Fitting an antibody to the phosphocarrier protein HPr

A leucine sits in a short helical stretch of HPr, with an isoleucine beside it and a methionine about one turn along. Around this oily cluster lie another helix and a strand rich in polar side chains. This site, on the phosphocarrier protein HPr from Clostridia, was the target for an antibody Fv, a pair of heavy and light variable domains.

The target sequence: MKTEKITLKNETGLHARPASEIVKIASKYQSTINLIVDGKTINAKSILNIMAAGIKSSTEIEIQCDGADEESAMKELLKAFENNFGE

The starting antibody: VH: EVQLVESGGGLVQPGGSLRLSCVASGFTLSNYQMNWVRQAPGKGLEWLSYIFLPFDFTYYADSVKGRFTISRDNAKNSMYLQMNSLRAEDTAVYYCVRQPYDVSSLRFFDGDDSWGQGTLVTVSS VL: DIVMTQSPLSLPVTPGEPASISCRSSQSFANVPIKFFDWYLQKPGQSPQLLIYLDNKRASGVPDRFSGSGSGTDFTLKISRVEAEDVGVYYCMQSYNPYTFGQGTRLEIK

Here is the predicted structure of the unmutated complex.
């Protein structure tokens, strides 16, 4: 399992556009991918789960990738967070 | 008033194709996750596919993946299900369904869903 | 896929009596921010309609004799006093990903 912590930079939180980008990336991989926020587990392959979590700007997010392709999944996800989902 | 109307069902031979249509009124279809669900005669409900904004993100149940394609036409406020390589076990009433959550906004909506009346697909020789 | 297993599959009830339907998921949801469990009713000859969403919230127009609850793998729909209009097939559903329904529980008046 690969685990990394990041802080969400975008001012509006994980709204529809960032959420859809996370799901698009996560769905490419066979690994189980979760976002952990305040001890709650959010399925990163589910747009509804991400949107409903109401993750706001400046929130610390723990990304967990667990599977054969976990390293590649983590790298692409971290890059998306760093690039602020093209915003 | 929210309404969904399915059409395009009918009798088709195994291996054939059909295209189902779902026309929405009373809301903007592209603001919601939309689903196809089927019910075989005398059986329970089976989710098949959804489509979600903003990028036409689609997802399919394993039972139909590679054979069925969900799509939409925003100008017509309509959703479609293209069904190829049909089998006898695809015989069912097909429903289009609006997810009860408005995910285009930052708010959870008030728990109303909407189902069409269904369209019957019969796959038989 | 997450399997949803309902019990009972057939539920004959005397009018005015309570009813309870169980749904068990193959995956635990103890540590989720939102419980995406819904209950649907399909009355004879009709399309399904939402009764309960997000585990325990009643949909618009649903009487308060219907209630939902649950945690982990075990989810329950309760009807405090069954009426003739409650006849139909009840389905639980999880909407995490992918979406799956339970097998259905047919409620009938004795």
């Amino acid at each position: 399992m690969k685990t990394e912590k990041i802080t969400l930079k975008n001012e509006t939180g994980l709204h529809a556009r960032p959420a859809s980008e996370i799901v698009k990336i996560a769905s490419k991989y066979q690994s189980t991918i979760n976002l952990i926020v305040d001890g709650k587990t959010i399925n990163a392959k589910s747009i509804l789960n991400i949107m409903a979590a109401g993750i706001k700007s400046s929130t610390e997010i723990e990304i967990q990738c667990d599977g054969a392709d976990e390293e590649s999944a983590m790298k692409e996800l971290l890059k998306a967070f760093e690039n602020n989902f093209g915003e | 008033e929210v309404q969904l109307v399915e059409s395009g069902g009918g009798l088709v031979q195994p291996g054939g194709s059909l295209r189902l249509s779902c026309v929405a009124s009373g809301f903007t279809l592209s603001n919601y996750q939309m689903n196809w669900v089927r019910q075989a005669p005398g059986k329970g409900l089976e989710w098949l596919s959804y489509i979600f904004l903003p990028f036409d993100f689609t997802y399919y149940a394993d039972s139909v993946k590679g054979r069925f394609t969900i799509s939409r036409d925003n100008a017509k406020n309509s959703m479609y299900l293209q069904m190829n390589s049909l089998r006898a076990e695809d015989t069912a009433v097909y429903y289009c369904v609006r997810q009860p959550y408005d995910v285009s906004s930052l708010r959870f909506f008030d728990g109303d869903d909407s189902w069409g009346q269904g369209t019957l697909v019969t796959v038989s020789s | 896929d997450i399997v949803m297993t309902q019990s009972p599959l057939s539920l004959p009830v005397t009018p005015g009596e309570p009813a309870s339907i169980s749904c068990r998921s193959s995956q635990s949801f103890a540590n989720v921010p939102i419980k995406f469990f819904d209950w649907y009713l399909q009355k004879p000859g009709q399309s399904p309609q939402l009764l309960i969403y997000l585990d325990n919230k009643r949909a618009s127009g649903v009487p308060d004799r219907f209630s939902g609850s649950g945690s982990g793998t075990d989810f329950t729909l309760k009807i405090s006093r069954v009426e003739a209009e409650d006849v139909g097939v009840y389905y639980c559903m999880q909407s995490y990903n992918p979406y799956t329904f339970g097998q259905g529980t047919r409620l009938e008046i004795k």

All the structures and binding effects described here were predicted by computer, and none was measured in a laboratory. Antibody residues carry H: for the heavy chain or L: for the light, target residues have no prefix, and numbering runs sequentially along each chain. At each step a script made one substitution in the incumbent, the best design so far, and the result was compared with that incumbent.

In the starting model, the second heavy-chain binding loop, CDR-H2, presented three phenylalanines: H:F52 against I47, H:F55 against R17 and S20, and H:F57 against V23. From CDR-H3, H:Y101 met the leucine, L48, and H:F108 met A52. The light chain's CDR-L1 ran from K40 and T41 across to L48, N49 and A52, while L:Y96 of CDR-L3 rested on N49.

The first step, H:P54W in CDR-H2, was expected to hurt binding. The proline had made no consistent contact with the target, and with tryptophan there the complex could not be modelled with confidence. The bulky ring may have been hard to accommodate, or the loop may have depended on proline's rigidity.

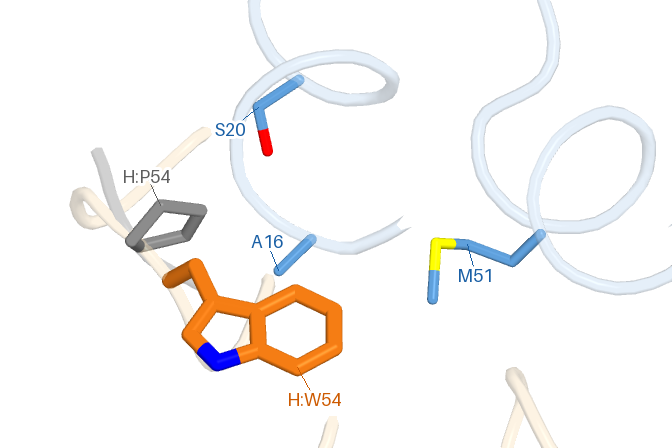
H:P54W near target A16, S20 and M51, with the old side chain in gray, the new one in orange and target residues in blue. Throughout, dashed lines are the polar contacts of just the one model drawn; the description keeps to bonds found in a majority of the models.

H:P54I, at the same position, was also expected to hurt. Once again a proline with no steady contact gave way to an uncertain binding geometry. Since two quite different hydrophobic side chains both fared worse, the likelier inference was that proline helped shape the loop carrying the phenylalanines. It stayed.

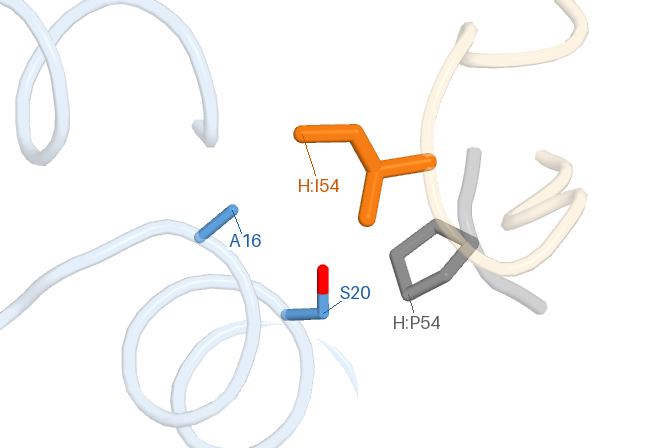
H:P54I with target A16 and S20.

Further along that loop, H:F57I was expected to help a great deal. The phenylalanine had leaned on V23, whereas isoleucine lay against S20 and K24 on the same helix. Elsewhere, H:V103 gained contact with L48 and M51, the backbone of L:Y96 formed a hydrogen bond to N49, and H:Y101 came off L48. Changes so widely spread suggested that the compact, branched side chain let the whole antibody settle differently. This design became the incumbent.

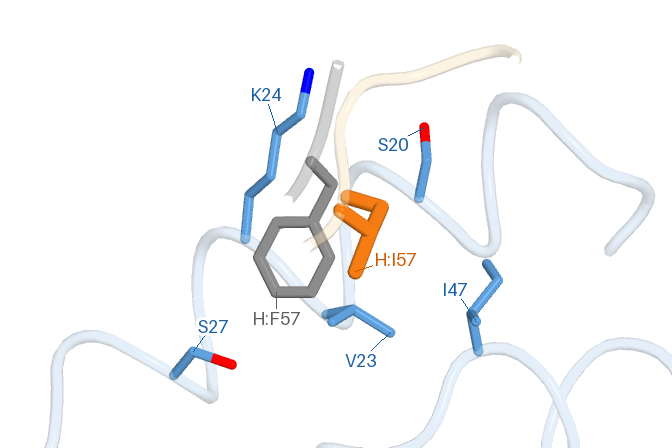
H:F57I with target S20, V23, K24, S27 and I47.

In CDR-L3, L:Y96Q was expected to make little difference. Tyrosine had packed against N43 and N49, hydrogen-bonded to the backbone of T41, and used its own backbone to bond to N49. Glutamine gave up the packing and the T41 bond but made backbone hydrogen bonds to both asparagines, perhaps an even trade. The incumbent kept its tyrosine.

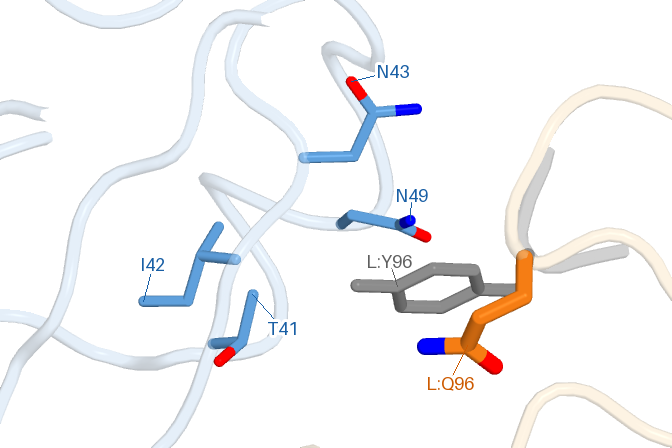
L:Y96Q with target T41, I42, N43 and N49.

H:S104D, in CDR-H3, was expected neither to help nor to hurt. Serine had only grazed M51, and aspartate grazed both M51 and H15. A position so loosely engaged could apparently take a negative charge without much consequence, and the substitution was not kept.

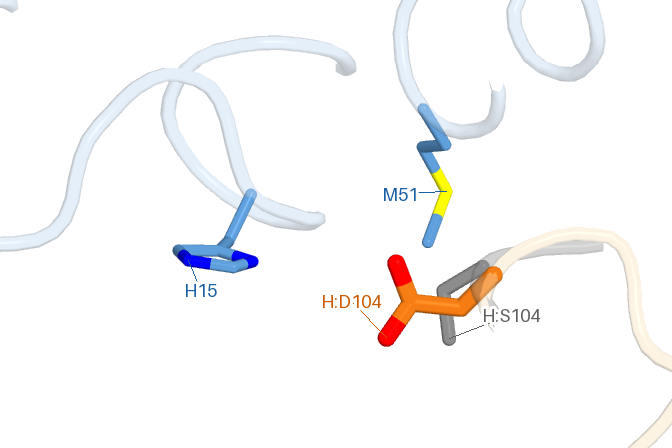
H:S104D with target H15 and M51.

Back in CDR-H2, H:F52M was expected to hurt badly. The phenylalanine had pressed against I47 and M51, and the methionine variant yielded no trustworthy model of the complex. Both side chains are hydrophobic, so the difference may have lain in shape: a ring offers a broad, rigid surface, while methionine is slender and flexible. H:F52 remained.

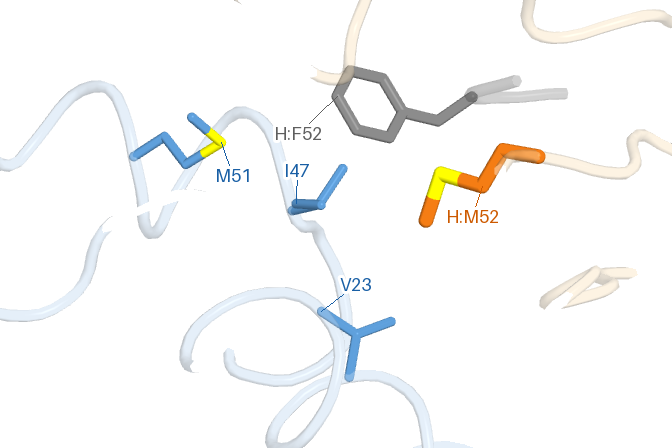
H:F52M with target V23, I47 and M51.

The next substitution, L:F36N in CDR-L1, was expected to hurt. The ring had covered L48, N49 and A52, and asparagine replaced that packing with a hydrogen bond to N49. H:I57 picked up V23, H:Q99 picked up L48 and L:P33 picked up A53, but H:F52 and H:V103 both lost M51, and L:P33 lost K40. A polar bond, which must compete with water, was probably poor compensation for the lost hydrophobic cover. The incumbent stood.

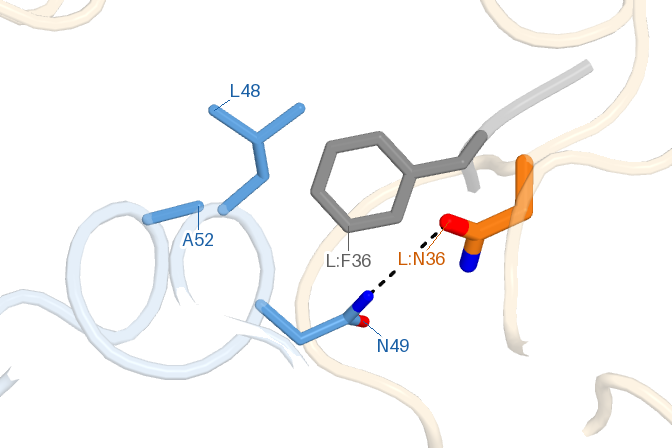
L:F36N with target L48, N49 and A52.

With L:Y96F, predicted binding was essentially unchanged. Removing the hydroxyl took away the bond to T41, and the packing on N43 and N49 went too, leaving the backbone hydrogen bond to N49. Tyrosine, glutamine and phenylalanine all made that bond, which suggested that the main chain mattered more here than the side chain. Tyrosine was retained.

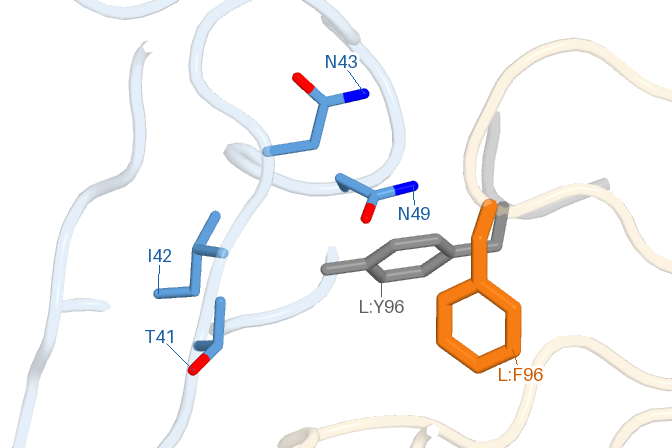
L:Y96F with target T41, I42, N43 and N49.

H:Y50R, in CDR-H2, was expected to hurt severely. Tyrosine had packed against I47, while arginine merely brushed L48. H:V103 lost L48 and M51, and L:N97 lost a hydrogen bond to N43. New contacts from H:Q33 to L48, H:I57 to V23 and H:Y59 to the K45 backbone did not make up the difference. Trading an aromatic surface for a charge beside the hydrophobic cluster was a plausible cause, and the substitution was dropped.

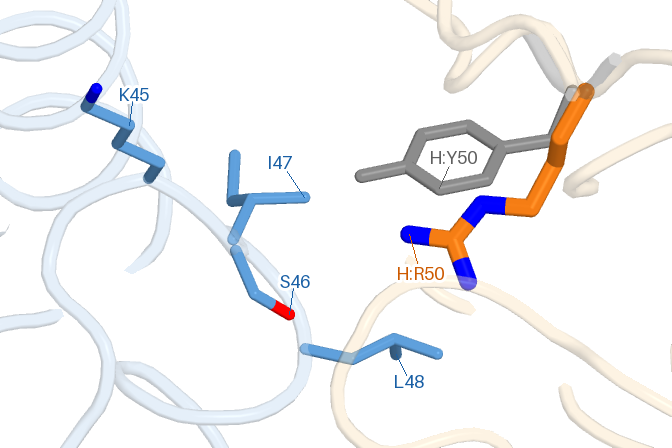
H:Y50R with target K45, S46, I47 and L48.

In CDR-L1, L:P33F was expected to help. Proline had touched K40 and I42. Phenylalanine kept both, extended to V37, A53 and I55, and formed a backbone-to-backbone hydrogen bond with T41. Unlike proline, it has a backbone NH to donate, so the gain could have come from the main chain, the larger side chain or both. The new incumbent carried H:F57I and L:P33F.

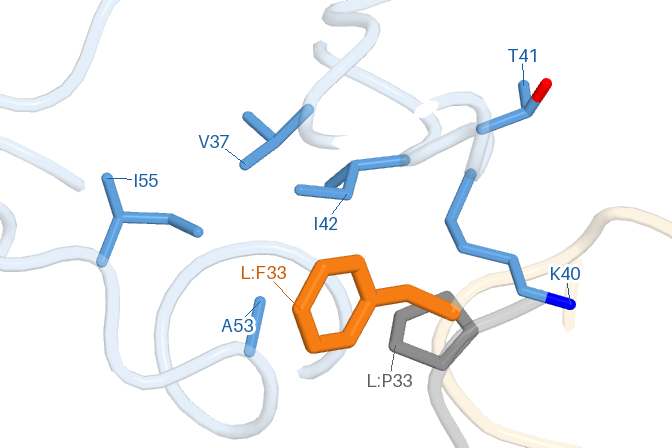
L:P33F with target V37, K40, T41, I42, A53 and I55.

L:F33G, made on that new incumbent, was expected to hurt. The ring's packing and the T41 bond both disappeared, leaving only a glancing contact with K40. Glycine has a backbone NH too, but with no side chain and much more freedom to move, it may have failed to hold the loop against the strand. Phenylalanine stayed in place.

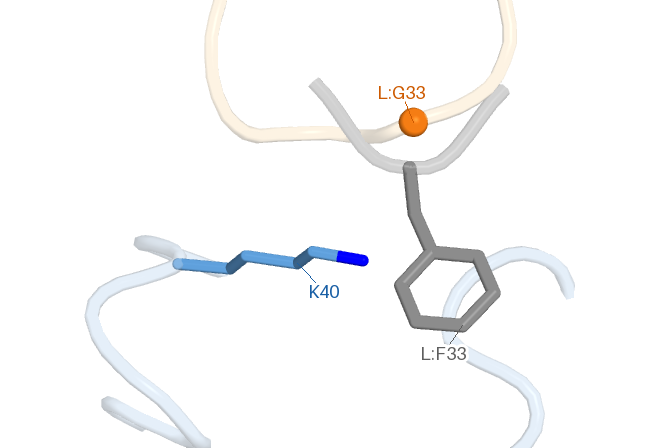
L:F33G with target K40, with the old binder superimposed on the new pose.

In CDR-H1, H:Q33K was expected to hurt considerably. Glutamine had been in faint contact with I47. Lysine packed against L48, and H:L106 gained contact with M51, so the contacts alone did not explain the result. One possibility, as with H:Y50R, was the cost of keeping a positive charge partly out of water beside I47 and L48. Glutamine was kept.

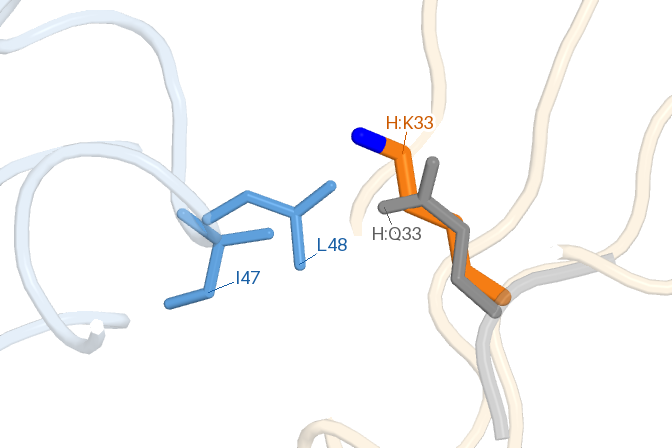
H:Q33K with target I47 and L48.

H:Y101E, in CDR-H3, was expected to leave binding much as it was. In the current incumbent the tyrosine was back against L48, which glutamate only skimmed. Meanwhile H:F108 gained M51 and A52, and H:F109 gained A52, so other rings in the loop may have made up for the loss. The incumbent did not change.

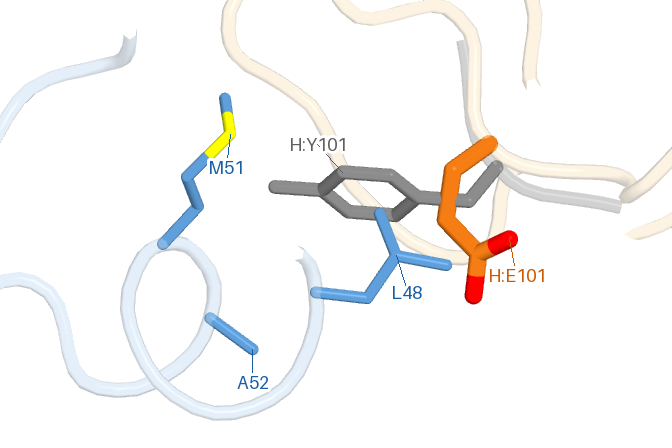
H:Y101E with target L48, M51 and A52.

For H:Y101W, the expected effect was likewise negligible. Tryptophan kept the tyrosine's contact with L48 and reached A52 as well. With an acid and a larger ring performing about equally, this position seemed to be a tolerant one, and tyrosine remained.

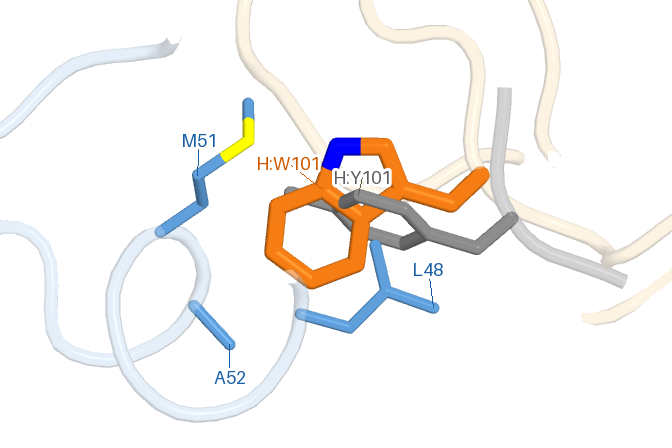
H:Y101W with target L48, M51 and A52.

L:F33A, in CDR-L1, was expected to help. Alanine shed the ring's contacts with V37, K40, A53 and I55 but kept the packing on I42 and the backbone bond with T41. That pairing distinguished alanine and phenylalanine from proline, which lacked the bond, and glycine, which lacked both. The ring's extra reach therefore appeared unnecessary, although the contacts did not show why alanine did better. It was carried forward.

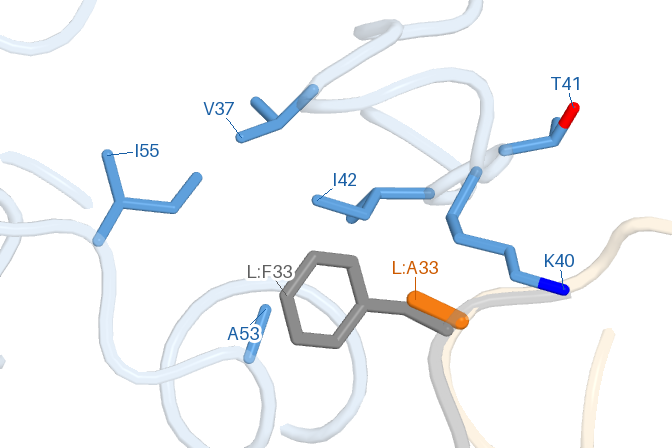
L:F33A with target V37, K40, T41, I42, A53 and I55.

That design was the best overall. It differed from the start by just H:F57I and L:P33A, had a confidently modelled interface, and was predicted to bind far better.

The final antibody: VH: EVQLVESGGGLVQPGGSLRLSCVASGFTLSNYQMNWVRQAPGKGLEWLSYIFLPFDITYYADSVKGRFTISRDNAKNSMYLQMNSLRAEDTAVYYCVRQPYDVSSLRFFDGDDSWGQGTLVTVSS VL: DIVMTQSPLSLPVTPGEPASISCRSSQSFANVAIKFFDWYLQKPGQSPQLLIYLDNKRASGVPDRFSGSGSGTDFTLKISRVEAEDVGVYYCMQSYNPYTFGQGTRLEIK

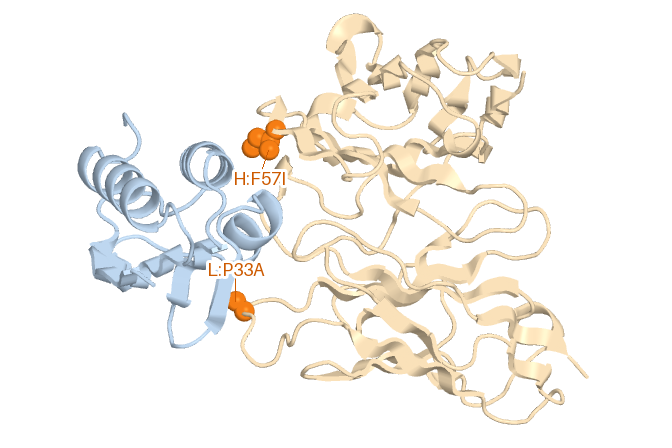
The whole final complex, with the target in pale blue, the antibody in pale orange and side chains that differ from the start as orange spheres.

For this target, the predictions favored hydrophobic cover over I47, L48, M51 and A52. In the final model H:F52 lay across the first three, and L:F36 covered L48, N49 and A52. Both positions did better with their rings than with the replacements tried, as did H:Y50. On the other helix, the compact H:I57 was preferred to phenylalanine and ended up bridging S20 and V23 to I47. H:F55 covered A16, R17 and S20 but was never varied.

Along the target's T41 to N43 strand, the predictions favored main-chain hydrogen bonds, with L:N31 and L:A33 pairing with T41 and L:Y96 bonding to N43. Position L:33 did best with a small side chain that still touched I42, while L:96, H:101 and H:104 tolerated the changes tried without gaining from them. The predictions argued against positive charge at H:33 or H:50, methionine at H:52, asparagine at L:36, glycine at L:33, and bulky hydrophobic replacements for H:P54, a residue that seemed to matter even without a steady contact of its own.